Researcher: The target is a DUF2384 domain-containing protein from Sphingobacteriaceae, or possibly one domain of it.

Its sequence is: MEKGNKKSTPKKAVYQAETNASKNIVNDYAVAYVKTANGVDAAAYHPFYANEVALLTSSKKGLDAKAALDFLNLSGFSHQQFQDTFKTTVKTIQNYTNQAQRLDASLSEKILKAFALFEKGIGLFGSADVFHNWLNKPAYGLGNQTPFDLLDTFTGINLIEEELIRLEYGDLA

The starting design is a 69-residue minibinder: SSDEEALEIFSRNMGLDKEELKKAFKEAKEKLKDNPLRAKLDDKVFEKGLETGEGIQPILEVLVLVIPQ

Modelled complex:
Amino acid sequence: MEKGNKKSTPKKAVYQAETNASKNIVNDYAVAYVKTANGVDAAAYHPFYANEVALLTSSKKGLDAKAALDFLNLSGFSHQQFQDTFKTTVKTIQNYTNQAQRLDASLSEKILKAFALFEKGIGLFGSADVFHNWLNKPAYGLGNQTPFDLLDTFTGINLIEEELIRLEYGDLA
Amino acid sequence: SSDEEALEIFSRNMGLDKEELKKAFKEAKEKLKDNPLRAKLDDKVFEKGLETGEGIQPILEVLVLVIPQ
Repeated sequence: MEKGNKKSTPKKAVYQAETNASKNIVNDYAVAYVKTANGVDAAAYHPFYANEVALLTSSKKGLDAKAALDFLNLSGFSHQQFQDTFKTTVKTIQNYTNQAQRLDASLSEKILKAFALFEKGIGLFGSADVFHNWLNKPAYGLGNQTPFDLLDTFTGINLIEEELIRLEYGDLA
Repeated sequence: SSDEEALEIFSRNMGLDKEELKKAFKEAKEKLKDNPLRAKLDDKVFEKGLETGEGIQPILEVLVLVIPQ
């Protein structure tokens, strides 16, 4: 049995974790192992987005097209979700990989920001699956907008990042 | 492991094989000799990181900043 769930008995005193036993998995994780089983760790791309200079430089150079497929596997996005977010298709990316064609600067930047978002979301929610589920539900801190609908613009991604920071700050309080 | 994946991903996206990465590391140490980031470029950590991936990510983060586009 995977566990992930650590036998957790849901507890009301735990302010956010109570939300879900399901993935309790998350608590002592095993989480890192789950990430490995689902493909590339989000942190593997961290050198390219560790700060704004790295992000700018890496985006201008352009990512190897496999980076987009690595993100697809990490995130658990459907092919439609990938297309809605990145405005290109998985098949197009596969063709780029076969041709050793790099991603352009704009797509490279969005892929890197998506990796950064998932790294933070996995850290806060415990797994890519739980974070993906959160992206697909209305979020009170975003005016009941569904965060997934904000992913197609850089401003939208930034708004989600700010909401994650607010959730993280409240957790530390 | 995620450390080994990070090294492979770095090499692929930078277009550098292992020997080119060693050269880049040596050049980065010289470029940063008067910069606080130089302290992150430890020879023993880099050599172990090339072998196992362990500890390599902070070094890769510095190398991204100094390797030409």

What does the site look like?

Modeller: It is largely helical. The target's A44, Y45, P47, F48, V53 and A54 form a mostly nonpolar surface, bordered by loop residues such as D41, D64 and R102. The binder meets it with helices 1 and 5. All structures and outcomes here are computed predictions, not laboratory measurements.

Researcher: Take each variant against the best design so far. What's the binding verdict on A6L, V64Y and L65A together?

Modeller: Unfavorable: much weaker predicted binding. In the starting binder, A6 on helix 1 rests against the target's A44. On helix 5, V64 touches the target's P47, F48 and A54, and L65 meets its V53 and A54. The variant cannot be placed reliably, so its contacts are unknown. Enlarging two side chains may crowd the interface while shortening the third removes nonpolar surface, but these effects cannot be separated.

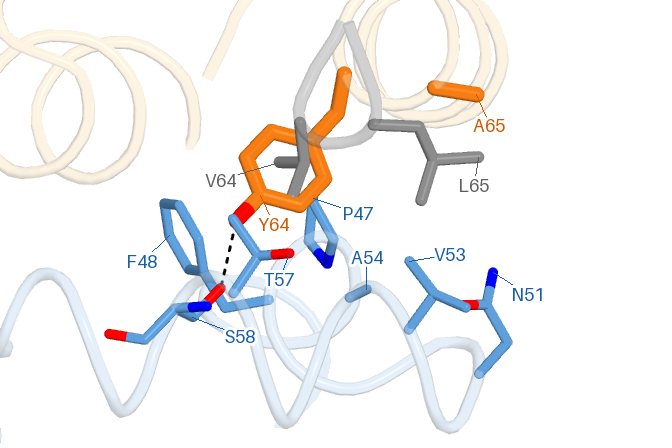
V64Y and L65A near the target's P47, F48, V53 and A54, with old side chains in gray, new ones in orange and target residues in blue. Each close-up shows one of several predicted models, with close polar atoms joined by dashes; some don't hold up in repeat predictions, and the text doesn't count them.

Researcher: Will the target be bound less tightly after I9Y and N13I?

Modeller: Yes, far less tightly, by prediction. On helix 1, I9 lies against the target's Y45, while N13 touches its F48 and hydrogen-bonds to the backbone of its D64. No dependable arrangement emerges for the variant. An isoleucine side chain cannot make that hydrogen bond, and tyrosine may be too bulky at position 9, so either could be responsible.

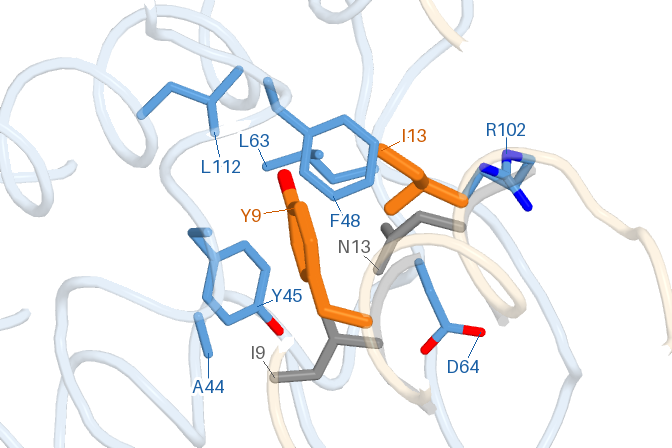
I9Y and N13I, laid onto the earlier design's pose, beside the target's Y45, F48, D64 and R102.

Researcher: Could I9F alone give the binder a tighter hold on the target?

Modeller: No, a much looser hold is predicted, again with no trustworthy placement. Phenylalanine is hydrophobic too, so shape is the likely problem: the space beside the target's Y45 seems to suit a compact, branched side chain better than a broad ring.

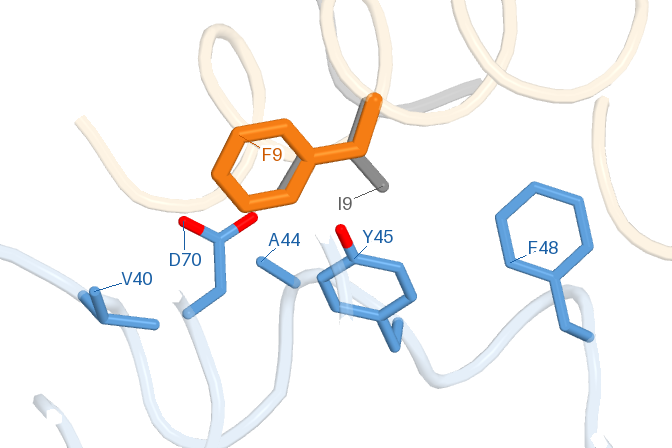
I9F beside the target's A44, Y45 and F48.

Researcher: Rate F10M, N13Q and Q69Y as a set: helps, hurts, or neutral?

Modeller: It hurts predicted binding. The binder's M10 keeps the contact with the target's F48 and adds P47. Q13 retains the hydrogen bonds to the target's D64 and R102, and Y69, at the binder's tail, forms new ones to its S58 and K61. However, the binder's A6, M14 and V64 lose touch with the target's A44, K61 and A54, respectively. The local gains may come at the expense of the wider fit.

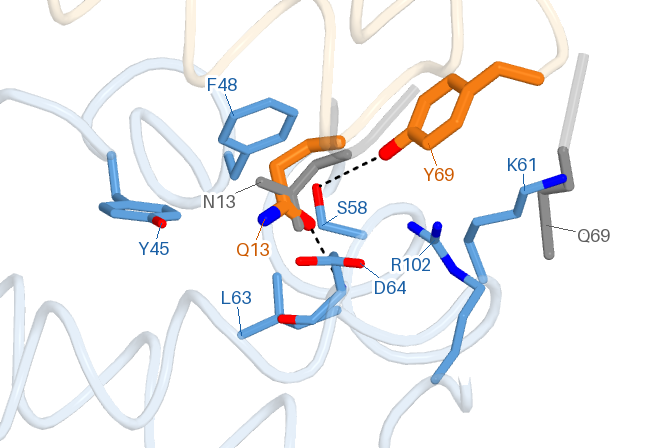
N13Q and Q69Y with the target's F48, S58, K61, D64 and R102.

Researcher: Good or bad for binding: E4K, Q57Y and V64F?

Modeller: Bad, by a wide predicted margin. Binder position 4 makes no lasting target contact before or after. Y57 keeps a hydrogen bond to the backbone of the target's A43 and leans on its A43 and P47. F64 leaves the target's P47 and reaches its T57 and S58, while the binder's neighboring L65 comes away from the target's V53 and A54. Perhaps the added rings prop helix 5 off the surface.

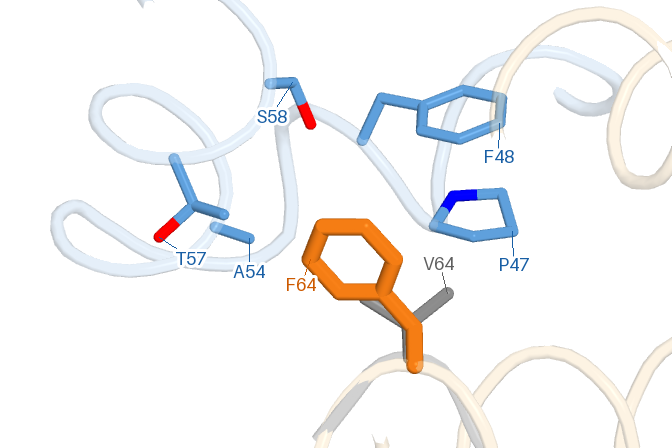
V64F, with the old binder laid onto the new pose, among the target's P47, F48, A54, T57 and S58.

Researcher: Does Q57M hurt binding?

Modeller: No, it is predicted to help. Position 57 on helix 5 gives up its hydrogen bond to the backbone of the target's A43 and settles against the target's P47. Flexible, nonpolar methionine probably suits the proline ring, and the lost bond may have been worth little in competition with water. This becomes the best design so far, so Q57M carries forward.

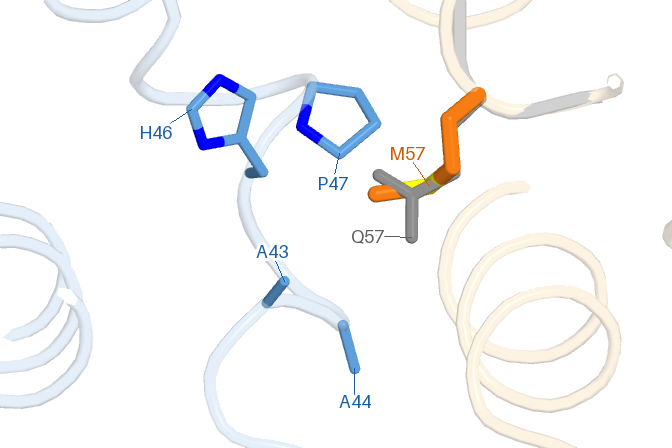
Q57M beside the target's A43, H46 and P47.

Researcher: What's the binding verdict on R12K?

Modeller: Unfavorable: weaker binding is expected. In the best design so far, R12 on helix 1 hydrogen-bonds to the target's Y45 and forms salt bridges with its D64 and D70, despite the target's positive K66 nearby. Lysine only grazes D64. Charge alone thus seems insufficient, probably because arginine's broad guanidinium group can engage several partners at once.

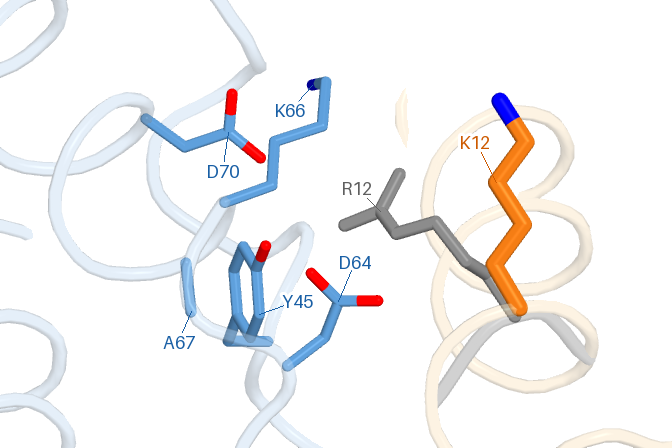
R12K with the target's Y45, D64, K66 and D70.

Researcher: Will the target be bound less tightly after S2E?

Modeller: Yes, less tightly, as modelled. At the start of helix 1, S2 sits against the target's D41, whereas glutamate lies against its V40. The binder's E5 also loses contact with that valine, and its N13 loses a hydrogen bond to the target's R102. Repulsion between the new carboxylate and D41 may shift the helix.

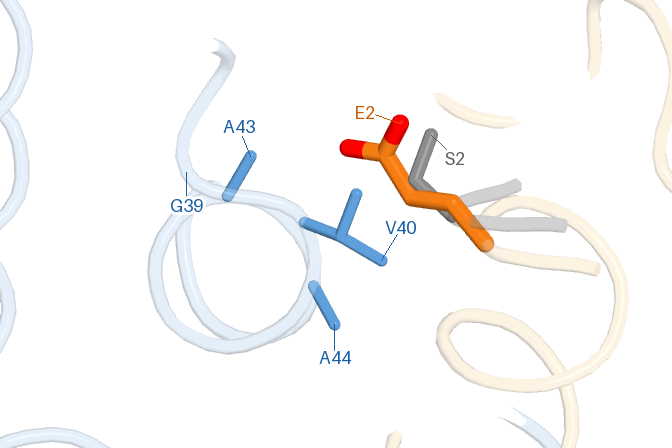
S2E, with the old binder laid onto the new pose, near the target's G39, V40, A43 and A44.

Researcher: Could S2K with E61Q give the binder a tighter hold?

Modeller: No, the computed hold is looser. K2 does form a salt bridge with the target's D41, but on helix 5, Q61 loses glutamate's contact with the target's H46. Hydrogen bonds from the binder's E5 to the target's D41 backbone, and from the binder's N13 side chain to the target's R102, also disappear. A new charge pair need not outweigh such losses, though which mutation causes them is unclear.

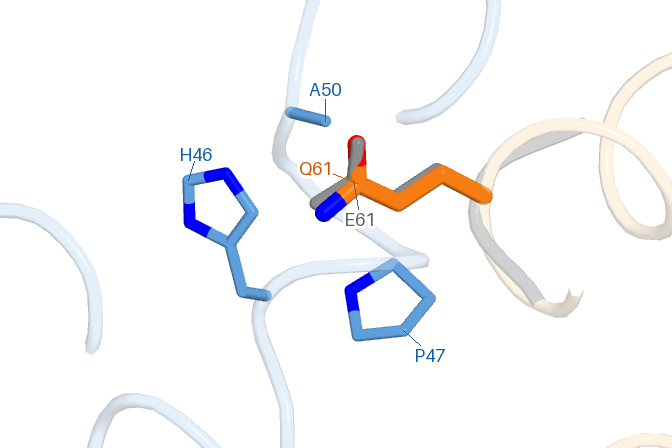
E61Q beside the target's H46, P47 and A50.

Researcher: Rate E5Q with Q69N: helps, hurts, or neutral?

Modeller: It helps, according to the prediction. On helix 1, Q5 keeps the hydrogen bond to the backbone of the target's D41, adds one to its G39 backbone and touches its A44. At the binder's tail, position 69 moves from the target's T57 to its K61. A neutral amide, able to donate and accept hydrogen bonds, plausibly suits the loop around the acidic D41 better than glutamate, although neither mutation is tested alone. Both carry forward.

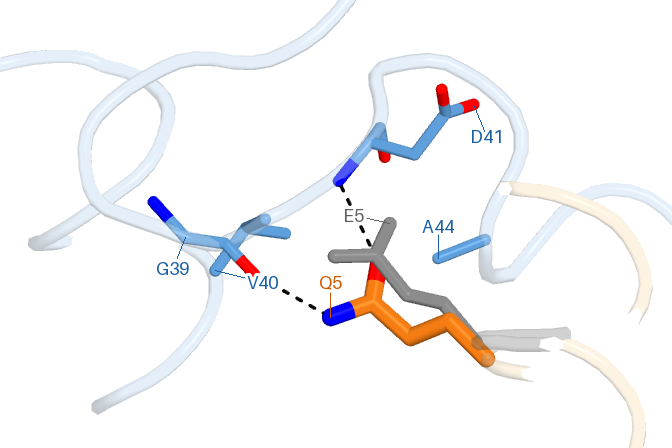
E5Q with the target's G39, V40, D41 and A44.

Researcher: Good or bad for binding: S2V, L21I and P68N?

Modeller: Good, with stronger binding predicted. V2 still touches the target's D41 and adds its A43 and A44, whose methyl groups suit a small hydrophobic partner. At the end of helix 5, proline had no persistent contact, but N68 hydrogen-bonds to the target's T57 and S58. Position 21 on helix 2 stays off the interface. The binder's E61 gains a hydrogen bond to the target's H46, though its F10 and M14 ease away from the target's F48 and K61, respectively. The credit cannot be divided, and all three mutations join the best design so far.

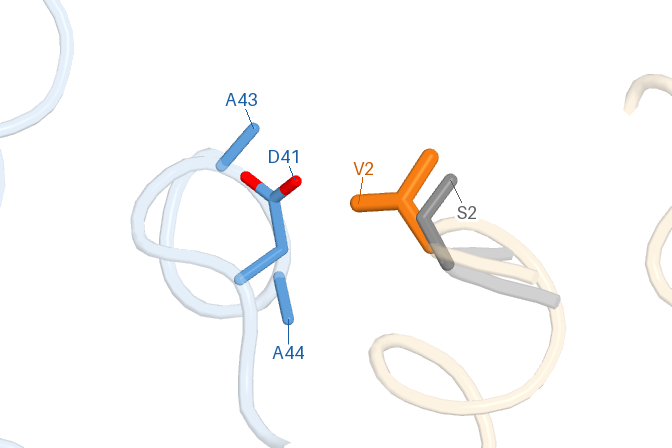
S2V beside the target's D41, A43 and A44.

Researcher: Does the combination of F10L, R12E and E61Y hurt binding?

Modeller: Yes, it severely hurts predicted binding, and leaves no reliable complex to inspect. Beforehand, the binder's F10 only brushes the target's F48, while its E61 bonds to the target's H46 and its R12 pairs with the target's D64 and D70. Putting glutamate beside those aspartates is a likely source of repulsion, but the other mutations may contribute.

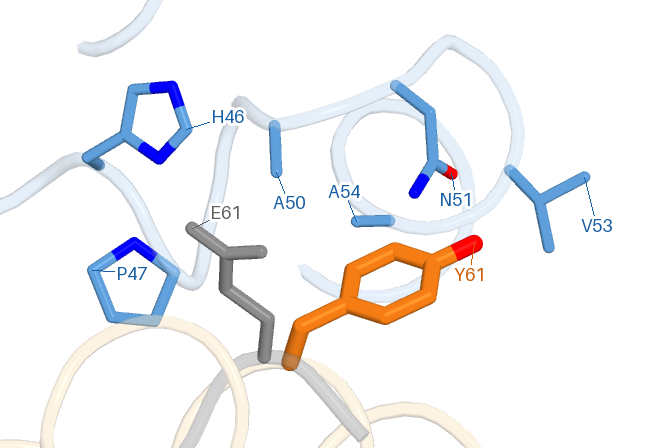
E61Y, laid onto the earlier design's pose, near the target's H46, P47 and A50.

Researcher: What's the binding verdict on Q5N with I9G?

Modeller: Unfavorable: far weaker modelled binding. The shorter N5 touches the target's D41 but loses the hydrogen bonds to that loop's backbone. G9 scarcely reaches the target's A44 and Y45, which isoleucine covered, and the binder's R12 loses its salt bridge to the target's D64. Glycine probably leaves a gap and may also destabilize helix 1, though its share of the loss is uncertain.

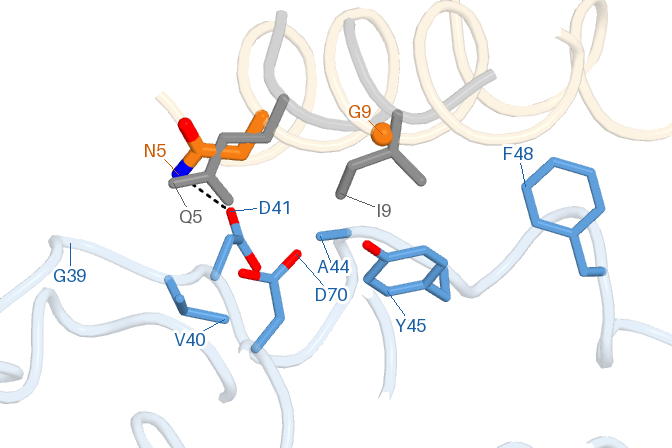
Q5N and I9G with the target's G39, D41, A44 and Y45.

Researcher: Will the target be bound less tightly after M57W and N68L?

Modeller: Yes, much less tightly, the prediction says. W57 lies against the target's H46 instead of its P47. L68 touches the target's T57 and K61, but cannot keep asparagine's hydrogen bonds to T57 and S58. The binder's E61 and N13 also lose side-chain bonds to the target's H46 and R102, respectively. Tryptophan's bulk and the lost polarity at position 68 are both plausible causes.

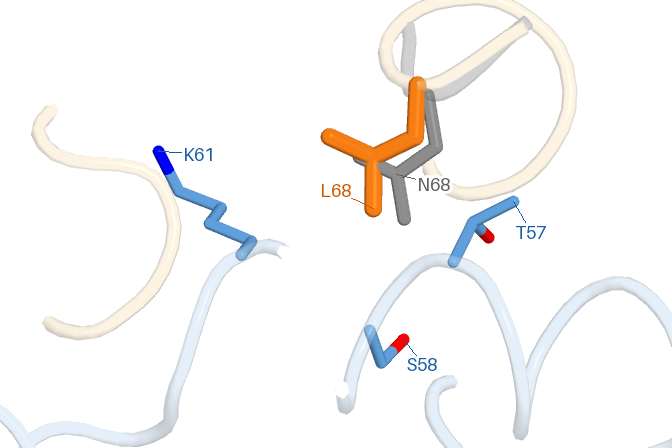
N68L, with the old binder laid onto the new pose, beside the target's T57, S58 and K61.

Researcher: Could N13Y give the binder a tighter hold?

Modeller: No, a looser hold is expected. Tyrosine reaches the target's S58 and K61 and bonds to the S58 backbone, but forfeits asparagine's side-chain hydrogen bonds to the target's D64 and R102. The binder's M14 also leaves the target's F48, and its N68 leaves the target's T57. The small amide appears to fit this polar spot without displacing other contacts.

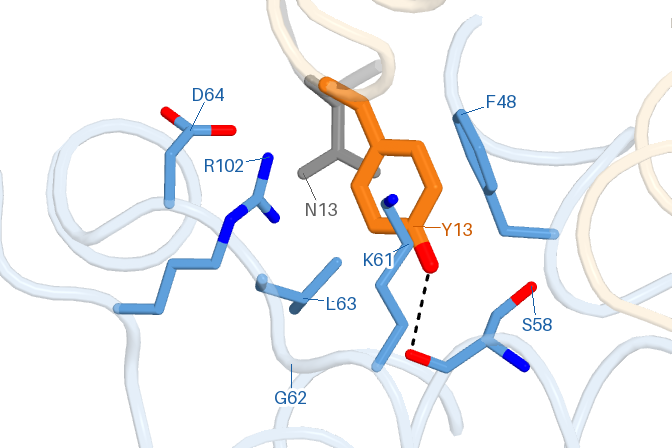
N13Y among the target's F48, S58, K61, D64 and R102.

Researcher: Rate N68Q: helps, hurts, or neutral?

Modeller: Neutral, with predicted binding about the same. Q68 preserves the hydrogen bonds to the target's T57 and S58, suggesting that either amide serves. It also touches the target's K61, to which the binder's N13 gains a backbone hydrogen bond, but these additions bring no clear benefit. N68 stays.

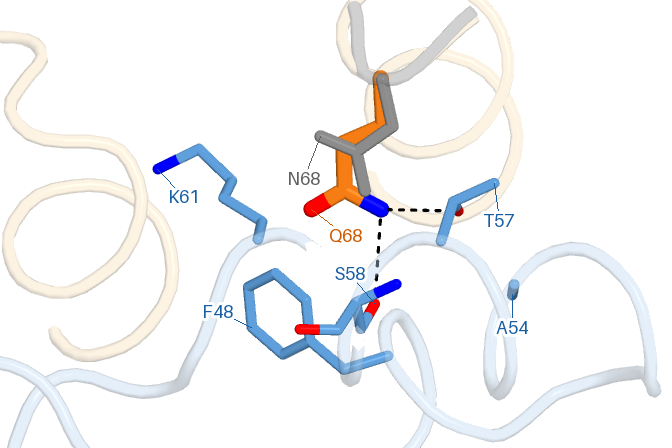
N68Q beside the target's T57, S58 and K61.

Researcher: Which design is best overall?

Modeller: The one carrying S2V, E5Q, L21I, Q57M, P68N and Q69N. It is predicted to bind far better than the start, with a confidently modelled interface.

Its sequence is: SVDEQALEIFSRNMGLDKEEIKKAFKEAKEKLKDNPLRAKLDDKVFEKGLETGEGIMPILEVLVLVINN

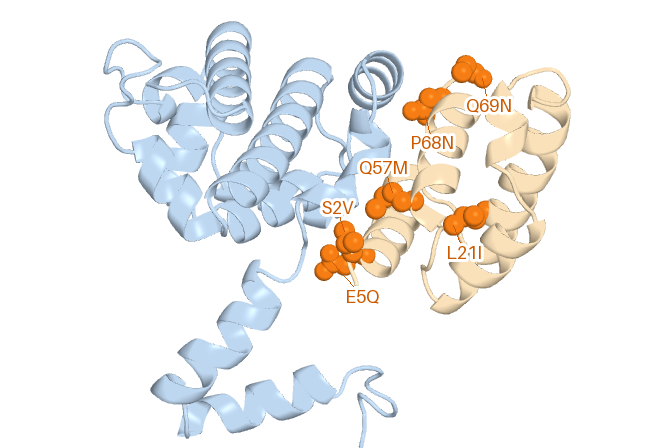
The whole final complex, with the target in pale blue, the binder in pale orange and side chains that differ from the start as orange spheres.

Researcher: So what does this target want from a binder?

Modeller: The predictions favor a closely fitted nonpolar center with specific polar contacts around it. On helix 1, that means I9 against the target's A44 and Y45, R12 bridging its D64 and D70, and N13 bonding to its D64 and R102. On helix 5, it means M57 against the target's P47, with L60, V64 and L65 extending the aliphatic face. Single mutations support the choices at positions 9, 12, 13 and 57.

With less certainty, the predictions favor a small hydrophobic residue at binder position 2, glutamine at 5 for the target's loop backbone, glutamate at 61 for its H46, and either amide at 68 for its T57 and S58. They disfavor negative charge at 2, replacing arginine at 12, and glycine at 9. Every variant with an aromatic ring at 9, 13, 57, 61 or 64 also fares worse, although only at 9 and 13 is the ring tested alone.